# Shaping a nanobody against a DUF559 protein

The target is a DUF559 domain-containing protein from Pseudomonadota: MALRFRGPSPRTTARARRLRREATPAEKRLWNQIKDRRLAGHKFVRQVPIGPYFTDFVCREARLVVEVDGGQHCESAHDLRRDAFLRAEGFEVLRFWNVDIFGAMDGVLTAILARLPPTGEV

The starting binder is a nanobody: EVQLVESGGGLVQPGGSLTLSCAASGSSFSTYAVAWYRQAPGKKRELVAGIGPRGVTLYADSVKGRFTISRDNAKNSVYLQMNSLRAEDTAVYYCAVIEFSGGLKFHWGQGTLVTVSS

Predicted structure:
């Protein structure tokens, strides 16, 4: 058991886990394509905190955030602030519509691949 | 506007090899991801392999270890080396440039037929 030394108690870890959103069907479908270094050997991690924001998927090697959007693309000032923060932290943000995930996954993967550097050894 | 011309298709025996070429005109491949797709009779068009501008590749599981995608940006060309060909590889093969600028956009070639038959 890894020791959980952050915060005053083990309950802090449980609270952090509850702040994660449940993955949508589109997010699950994309994750299945990129998990376990399936996309060109790059490591993606899902539901990653960067500053005050949770992100859908991150490849730190490429400084790339990939977001899946349920169709409310222009919806909130919060989303605009979030993307601005991520870009200020040096991340490129790619945002795909659910319709692209379900209908054009191969195009989604190829667009992500366009942002990936050659992999180094792990 | 990019125009794509595929070539190299033909008839080949099972276990044989074939190299497909995709040449661009009108625009440079150097900034685009490029992919090979195929469509067998009565089936949906499916991704075979893709390659990013920096040479990072992906492959469909059905072709891994048998097919190799490569690119030559100086010639604005992308290649698909197909080895250990099988009857199920029979299809029209299409080259596509995938552009992402606020959304996905595909630019398709006309296709080249590959037939694997004894």
């Amino acid at each position: 058991m890894a020791l959980r030394f952050r915060g005053p108690s083990p309950r802090t870890t449980a609270r952090a886990r509850r702040l994660r959103r449940e993955a949508t069907p589109a997010e699950k479908r994309l994750w299945n394509q990129i998990k376990d270094r399936r996309l060109a050997g790059h490591k993606f991690v899902r539901q990653v905190p960067i500053g005050p924001y949770f992100t859908d998927f991150v490849c730190r090697e490429a400084r790339l955030v990939v977001e899946v959007d349920g169709g409310q693309h222009c919806e909130s000032a919060h989303d605009l602030r979030r993307d601005a923060f991520l870009r200020a932290e040096g991340f490129e943000v790619l945002r795909f519509w659910n319709v692209d995930i379900f209908g054009a996954m191969d195009g989604v993967l190829t667009a992500i691949l366009a942002r990936l550097p050659p992999t180094g050894e792990v | 506007e990019v125009q794509l011309v595929e070539s190299g298709g033909g008839l080949v025996q099972p276990g044989g090899s074939l190299t497909l070429s995709c040449a661009a005109s009108g625009s440079s491949f150097s900034t685009y991801a490029v992919a090979w797709y195929r469509q067998a009779p009565g089936k949906k068009r499916e991704l075979v392999a893709g390659i990013g501008p920096r040479g990072v590749t992906l492959y469909a599981d059905s072709v891994k270890g048998r097919f190799t995608i490569s690119r030559d940006n100086a010639k604005n060309s992308v290649y698909l080396q197909m080895n250990s060909l099988r009857a199920e590889d029979t299809a029209v093969y299409y080259c596509a440039v995938i552009e992402f600028s606020g959304g996905l956009k595909f630019h398709w070639g006309q296709g080249t037929l590959v037939t694997v038959s004894s």

The site centres on a target helix running from D106 to A114. On one side lie the strand from L94 to W97 and the nearby V99 and D100. On the other are loops carrying L39, A40 and L116 to P118. The nanobody starts with CDR3 toward the strand, CDR2 toward the loops, and CDR1 and part of its framework against the helix.

Residues are numbered sequentially along each chain, without an antibody scheme. All structures and outcomes here are computed predictions, untested by experiment.

## CDR3 beside the strand

What does G103R, a long, positive side chain in CDR3, do? The mutant ranks better. The glycine has no steady contact, whereas the arginine lies against the target's W97 and forms a salt bridge with its D100. Arginine can pair with both an aromatic ring and an acid, which probably explains the gain. This becomes the best design so far.

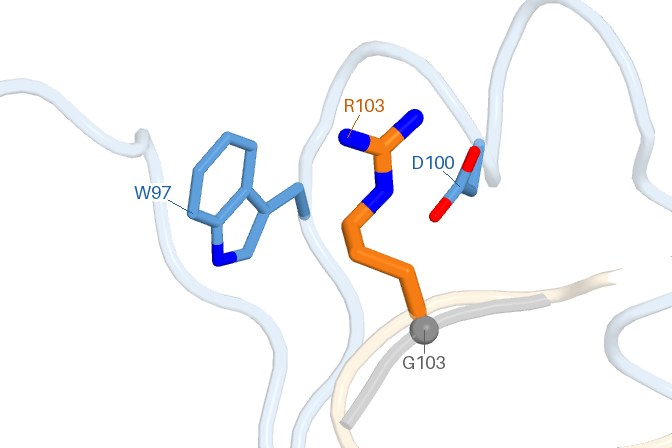
G103R beside target W97 and D100, with the old residue in gray, the new one in orange and the target's residues in blue. The close-ups each come from a single predicted structure, whose polar contacts are dashed; the discussion ignores those that don't recur across predictions.

## CDR1 and CDR2 along the helix

Does trimming CDR2 with I51V matter? The mutation is predicted to be tolerated, ranking about the same. Either residue only grazes the target's L113, so little packing is at stake. The binder's R103 loses its salt bridge in this model, without an evident cost. I51V is not kept.

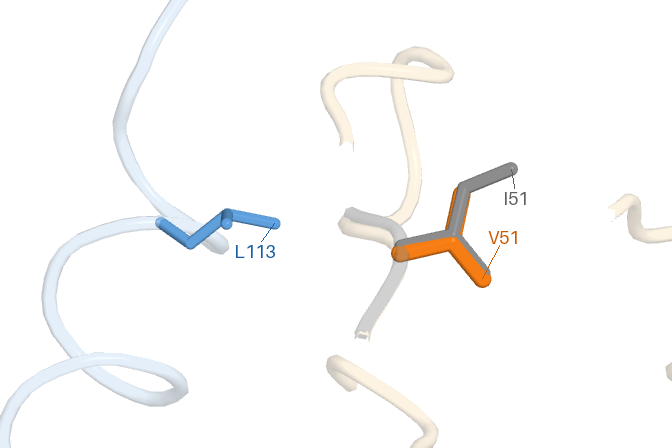
I51V near target L113.

How about A33W in CDR1? This is a far poorer predicted binder. The alanine sits against T110 and A114 on the target helix, and with tryptophan the nanobody cannot be placed with confidence. The likely reason is that a double ring needs more room than the helix leaves.

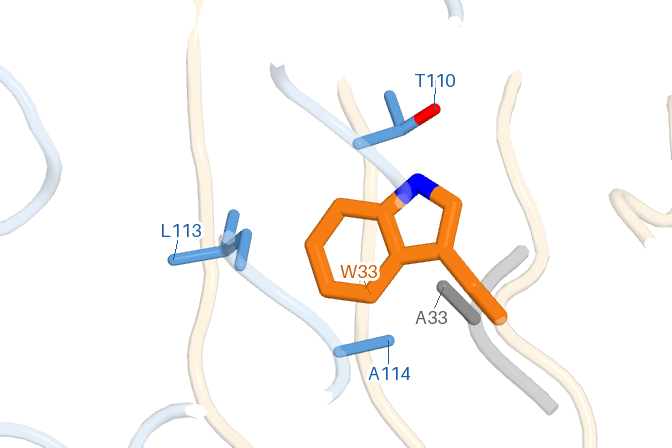
A33W with target T110, L113 and A114.

What happens when L58V shortens a CDR2 side chain? It is predicted to diminish binding sharply. Leucine reaches a hydrophobic cluster of target L39, L109 and L113, while the valine mutant has no reliable modelled position. Valine is also hydrophobic, so reach and shape seem to matter here.

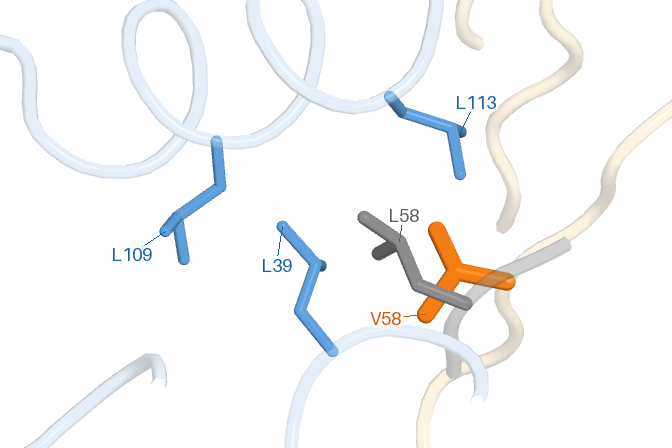
L58V with target L39, L109 and L113.

## CDR2 and CDR3 across the site

What comes of pairing P53M in CDR2 with F106S in CDR3? The pair ranks far worse. Methionine keeps proline's contact with target A114, but serine gives up phenylalanine's contact with target G107.

Elsewhere, the binder's Y37 loses its hydrogen bond to target D106, and its L58 and F100 part from target L109 and A111, respectively. A new salt bridge from binder R54 to target E121 and packing of binder I98 against target A111 do not make up the difference. Neither mutation can be blamed alone.

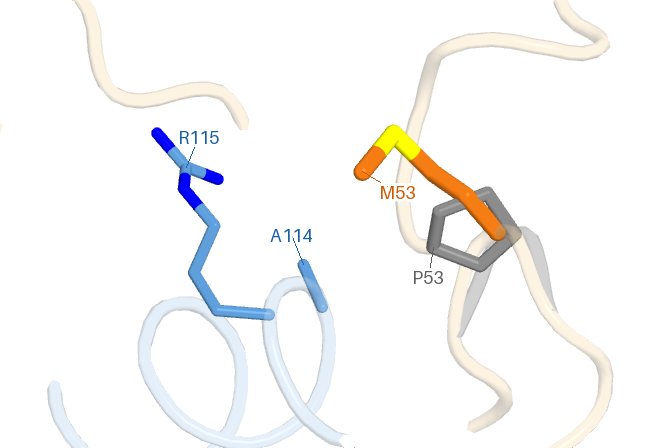
P53M near target A114 and R115.

And if two CDR2 neighbours change together, as G52I and P53S? The combination is predicted to be very damaging. Beforehand, the glycine just brushes target L113 and A114, and the proline rests on that same alanine. Afterwards, no convincing complex emerges. Glycine and proline both have unusual backbone preferences, so replacing them may reshape the loop.

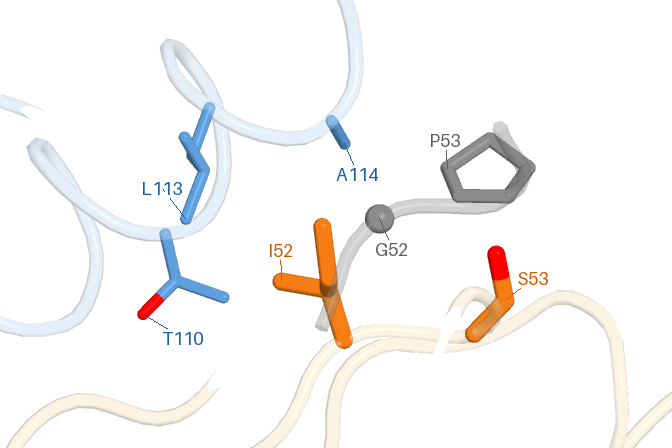
G52I and P53S with target T110, L113 and A114.

How does CDR3 respond to the more polar F100Y and L104K? The mutant ranks far worse. The phenylalanine touches target L94, F96 and A111, and the leucine meets target D100, G107 and V108. The mutant's placement is too uncertain to assign new contacts. Burying a hydroxyl or a charge on this largely nonpolar surface could be costly, though the two effects cannot be separated.

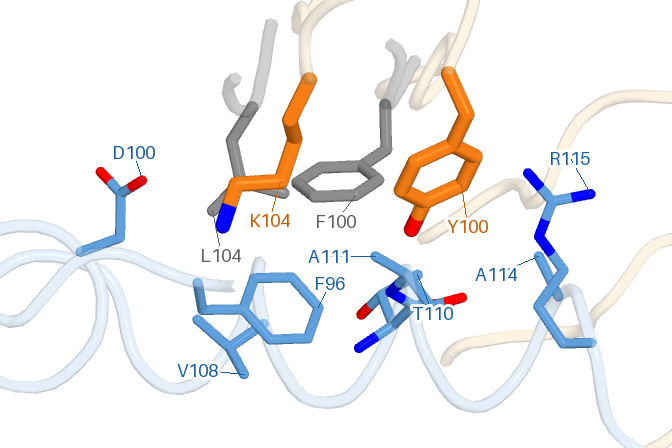
F100Y and L104K laid onto the earlier design's pose, with target residues including F96, D100, V108 and A111.

What does P53L do by itself in CDR2? Predicted binding falls steeply. Leucine touches target A114 just as proline does, and the only contact lost is between binder F100 and target A111. The contacts hardly explain so large a drop, though proline's rigid ring may help hold the loop in shape.

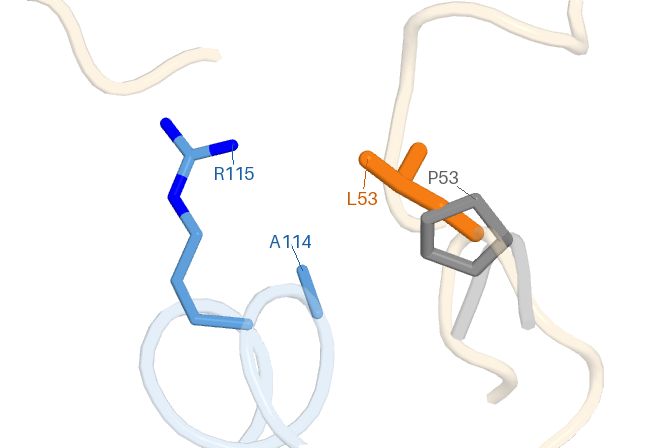
P53L near target A114 and R115.

## CDR2 and the target's loops

What if CDR2 takes both V56R and L58N? The result is a much poorer predicted binder. The valine nestles against target L113, L116 and P117, and the leucine against target L39, L109 and L113. With both replaced, the nanobody finds no dependable position, perhaps because polar groups now face a hydrophobic patch.

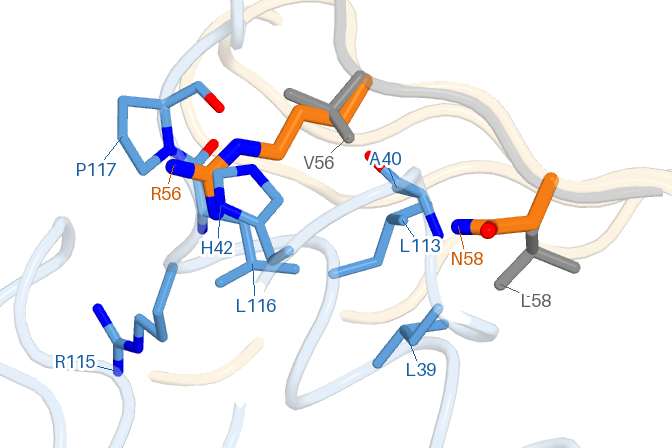
V56R and L58N laid onto the earlier design's pose, with target residues including L39, L113, L116 and P117.

How does L58N fare alone? It also ranks far worse. Asparagine hydrogen-bonds to the backbone of target A40 and still touches target L113, but leaves the other two leucines of the cluster.

The binder's L47 gains a backbone hydrogen bond to target D106 as its Y37 loses a bond to that residue. Binder I98 replaces binder F100 against target A111, and the binder's R103 salt bridge disappears. A new hydrogen bond appears to be a poor trade for leucine's fit.

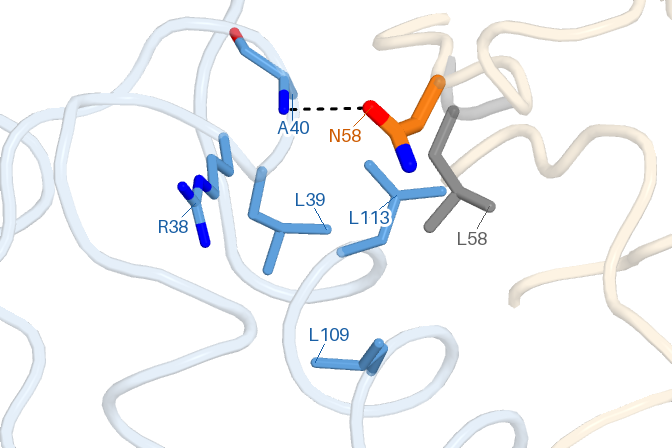
L58N with target R38, L39, A40, L109 and L113.

And V56R alone? This too is predicted to be severely damaging. Valine's packing against target L113, L116 and P117 gives way to an uncertain complex. A long, charged side chain probably fits poorly where a compact, nonpolar one sits. Either half of the double mutant is therefore enough for a large drop.

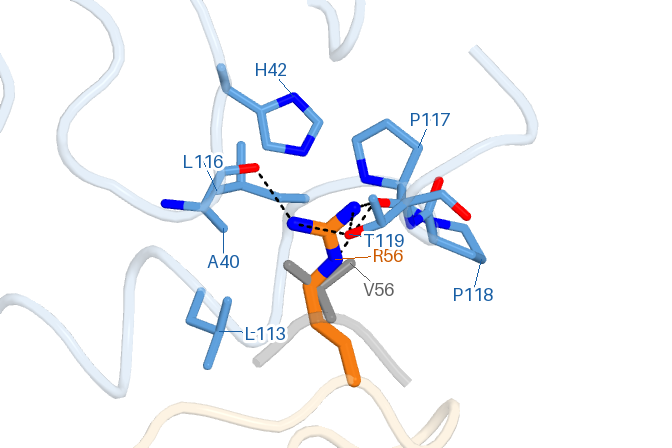
V56R with target residues including H42, L113, L116 and P117.

## CDR1 facing the helix

What about a flexible side chain in CDR1, with A33M? The mutant ranks far below the best design so far, which still carries only G103R. Alanine fits against target T110 and A114, but methionine yields no trustworthy arrangement. As with tryptophan, size is the likely problem.

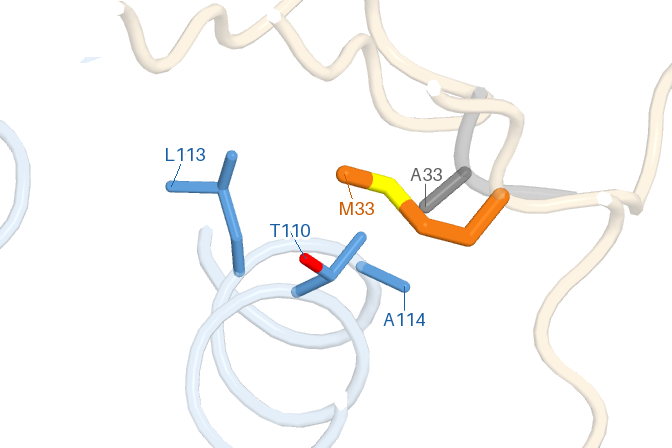
A33M with target T110, L113 and A114.

What follows from A33S together with S101G in CDR3? The pair is predicted to boost binding. The new serine keeps alanine's packing against target T110 and hydrogen-bonds to the backbone of target T110 and A114. Binder position 101 has no steady contact before or after.

The binder's R103 also settles against target V99 and D100, and its L104 reaches target F96, while its V56 leaves target L113. A small hydroxyl may suit the tight space by the helix, and glycine may let CDR3 adjust, but neither is tested alone. Both join G103R in the best design so far.

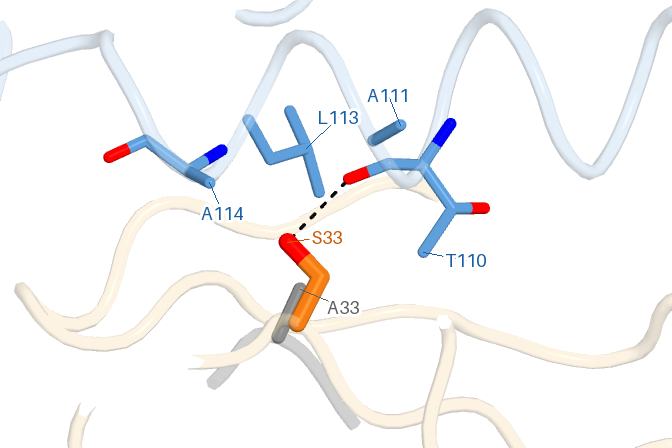
A33S with target T110, A111, L113 and A114.

## The CDR3 tip and the edges of the site

How do two isoleucines fare, V56I in CDR2 and G102I in CDR3? Together they make a far poorer predicted binder. At binder position 56, contacts shift from target L116, P117 and P118 to target A40, L113, L116 and P118. At position 102, glycine skims target R95, W97 and D100, while isoleucine skims only the tryptophan.

Binder R103 stops packing against target V99 and D100, and binder L104 loses a backbone hydrogen bond to that aspartate. These losses suggest a disturbed CDR3, although either mutation could be responsible.

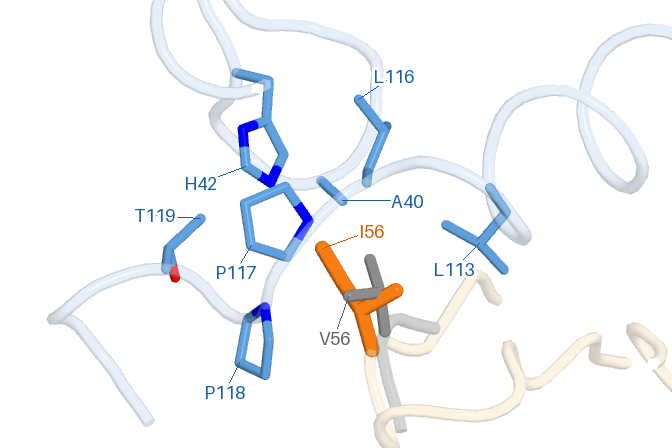
V56I with target residues including A40, L113, L116, P117 and P118.

What happens when F100G removes an aromatic ring from CDR3? The mutation is predicted to be advantageous. Phenylalanine presses against target L94, A111, A114 and R115, whereas glycine makes only glancing contact with target L94, F96 and A111.

In exchange, binder G102 forms a backbone-to-backbone hydrogen bond with target R95, and binder I98 gains contact with target G107. A smaller, more flexible residue plausibly lets the loop settle against the strand. F100G is carried into the best design so far.

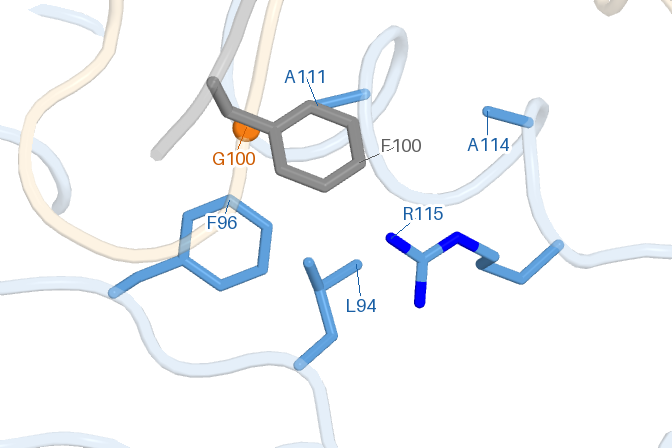
F100G with target L94, F96, A111, A114 and R115.

What does R103Y, trading charge for a ring in CDR3, do? It ranks far worse and is not kept. Tyrosine still lies against target W97, but lacks arginine's contact with target V99 and its salt bridge to target D100. Binder Y37 also loses its hydrogen bond to target D106. Packing against the tryptophan apparently cannot replace arginine's combination of reach and charge.

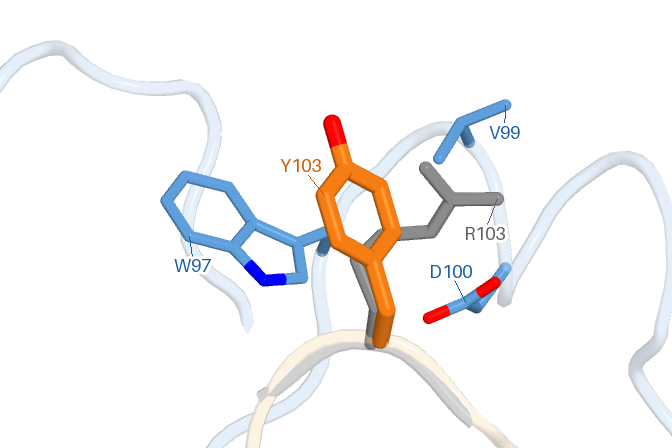
R103Y with target W97, V99 and D100.

## The whole interface

The best design overall carries A33S, F100G, S101G and G103R. It ranks far better than the start, and its interface is predicted with confidence.

Its sequence is: EVQLVESGGGLVQPGGSLTLSCAASGSSFSTYSVAWYRQAPGKKRELVAGIGPRGVTLYADSVKGRFTISRDNAKNSVYLQMNSLRAEDTAVYYCAVIEGGGRLKFHWGQGTLVTVSS

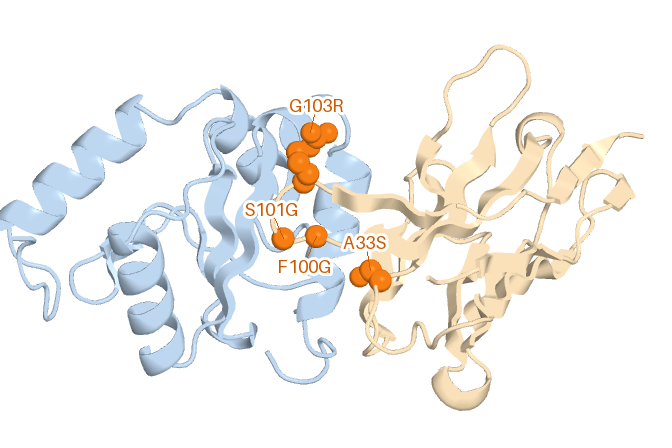
The final complex, with the target in pale blue, the binder in pale orange and the side chains that differ from the start as orange spheres.

Along the target helix, the predictions favor a small residue at binder position 33: alanine fits, the best design has serine, and tryptophan and methionine should be avoided. The binder's Y37 and L47 meet target D106, while its I98, L104 and F106 gather around target G107, though none of these is tested individually.

In CDR2, they favor keeping P53, V56 and L58, nonpolar residues that cover the end of the helix and the loop beyond it. Polar replacements at 56 and 58 fare badly, and even the hydrophobic swaps P53L and L58V are costly, so shape seems as important as oiliness.

Toward the strand, the predictions favor a glycine-rich binder loop at positions 100 to 102, able to bring its backbone up to target R95. Next to it, they favor arginine over glycine or tyrosine at 103, where it can lie against the target's W97 and pair with its D100.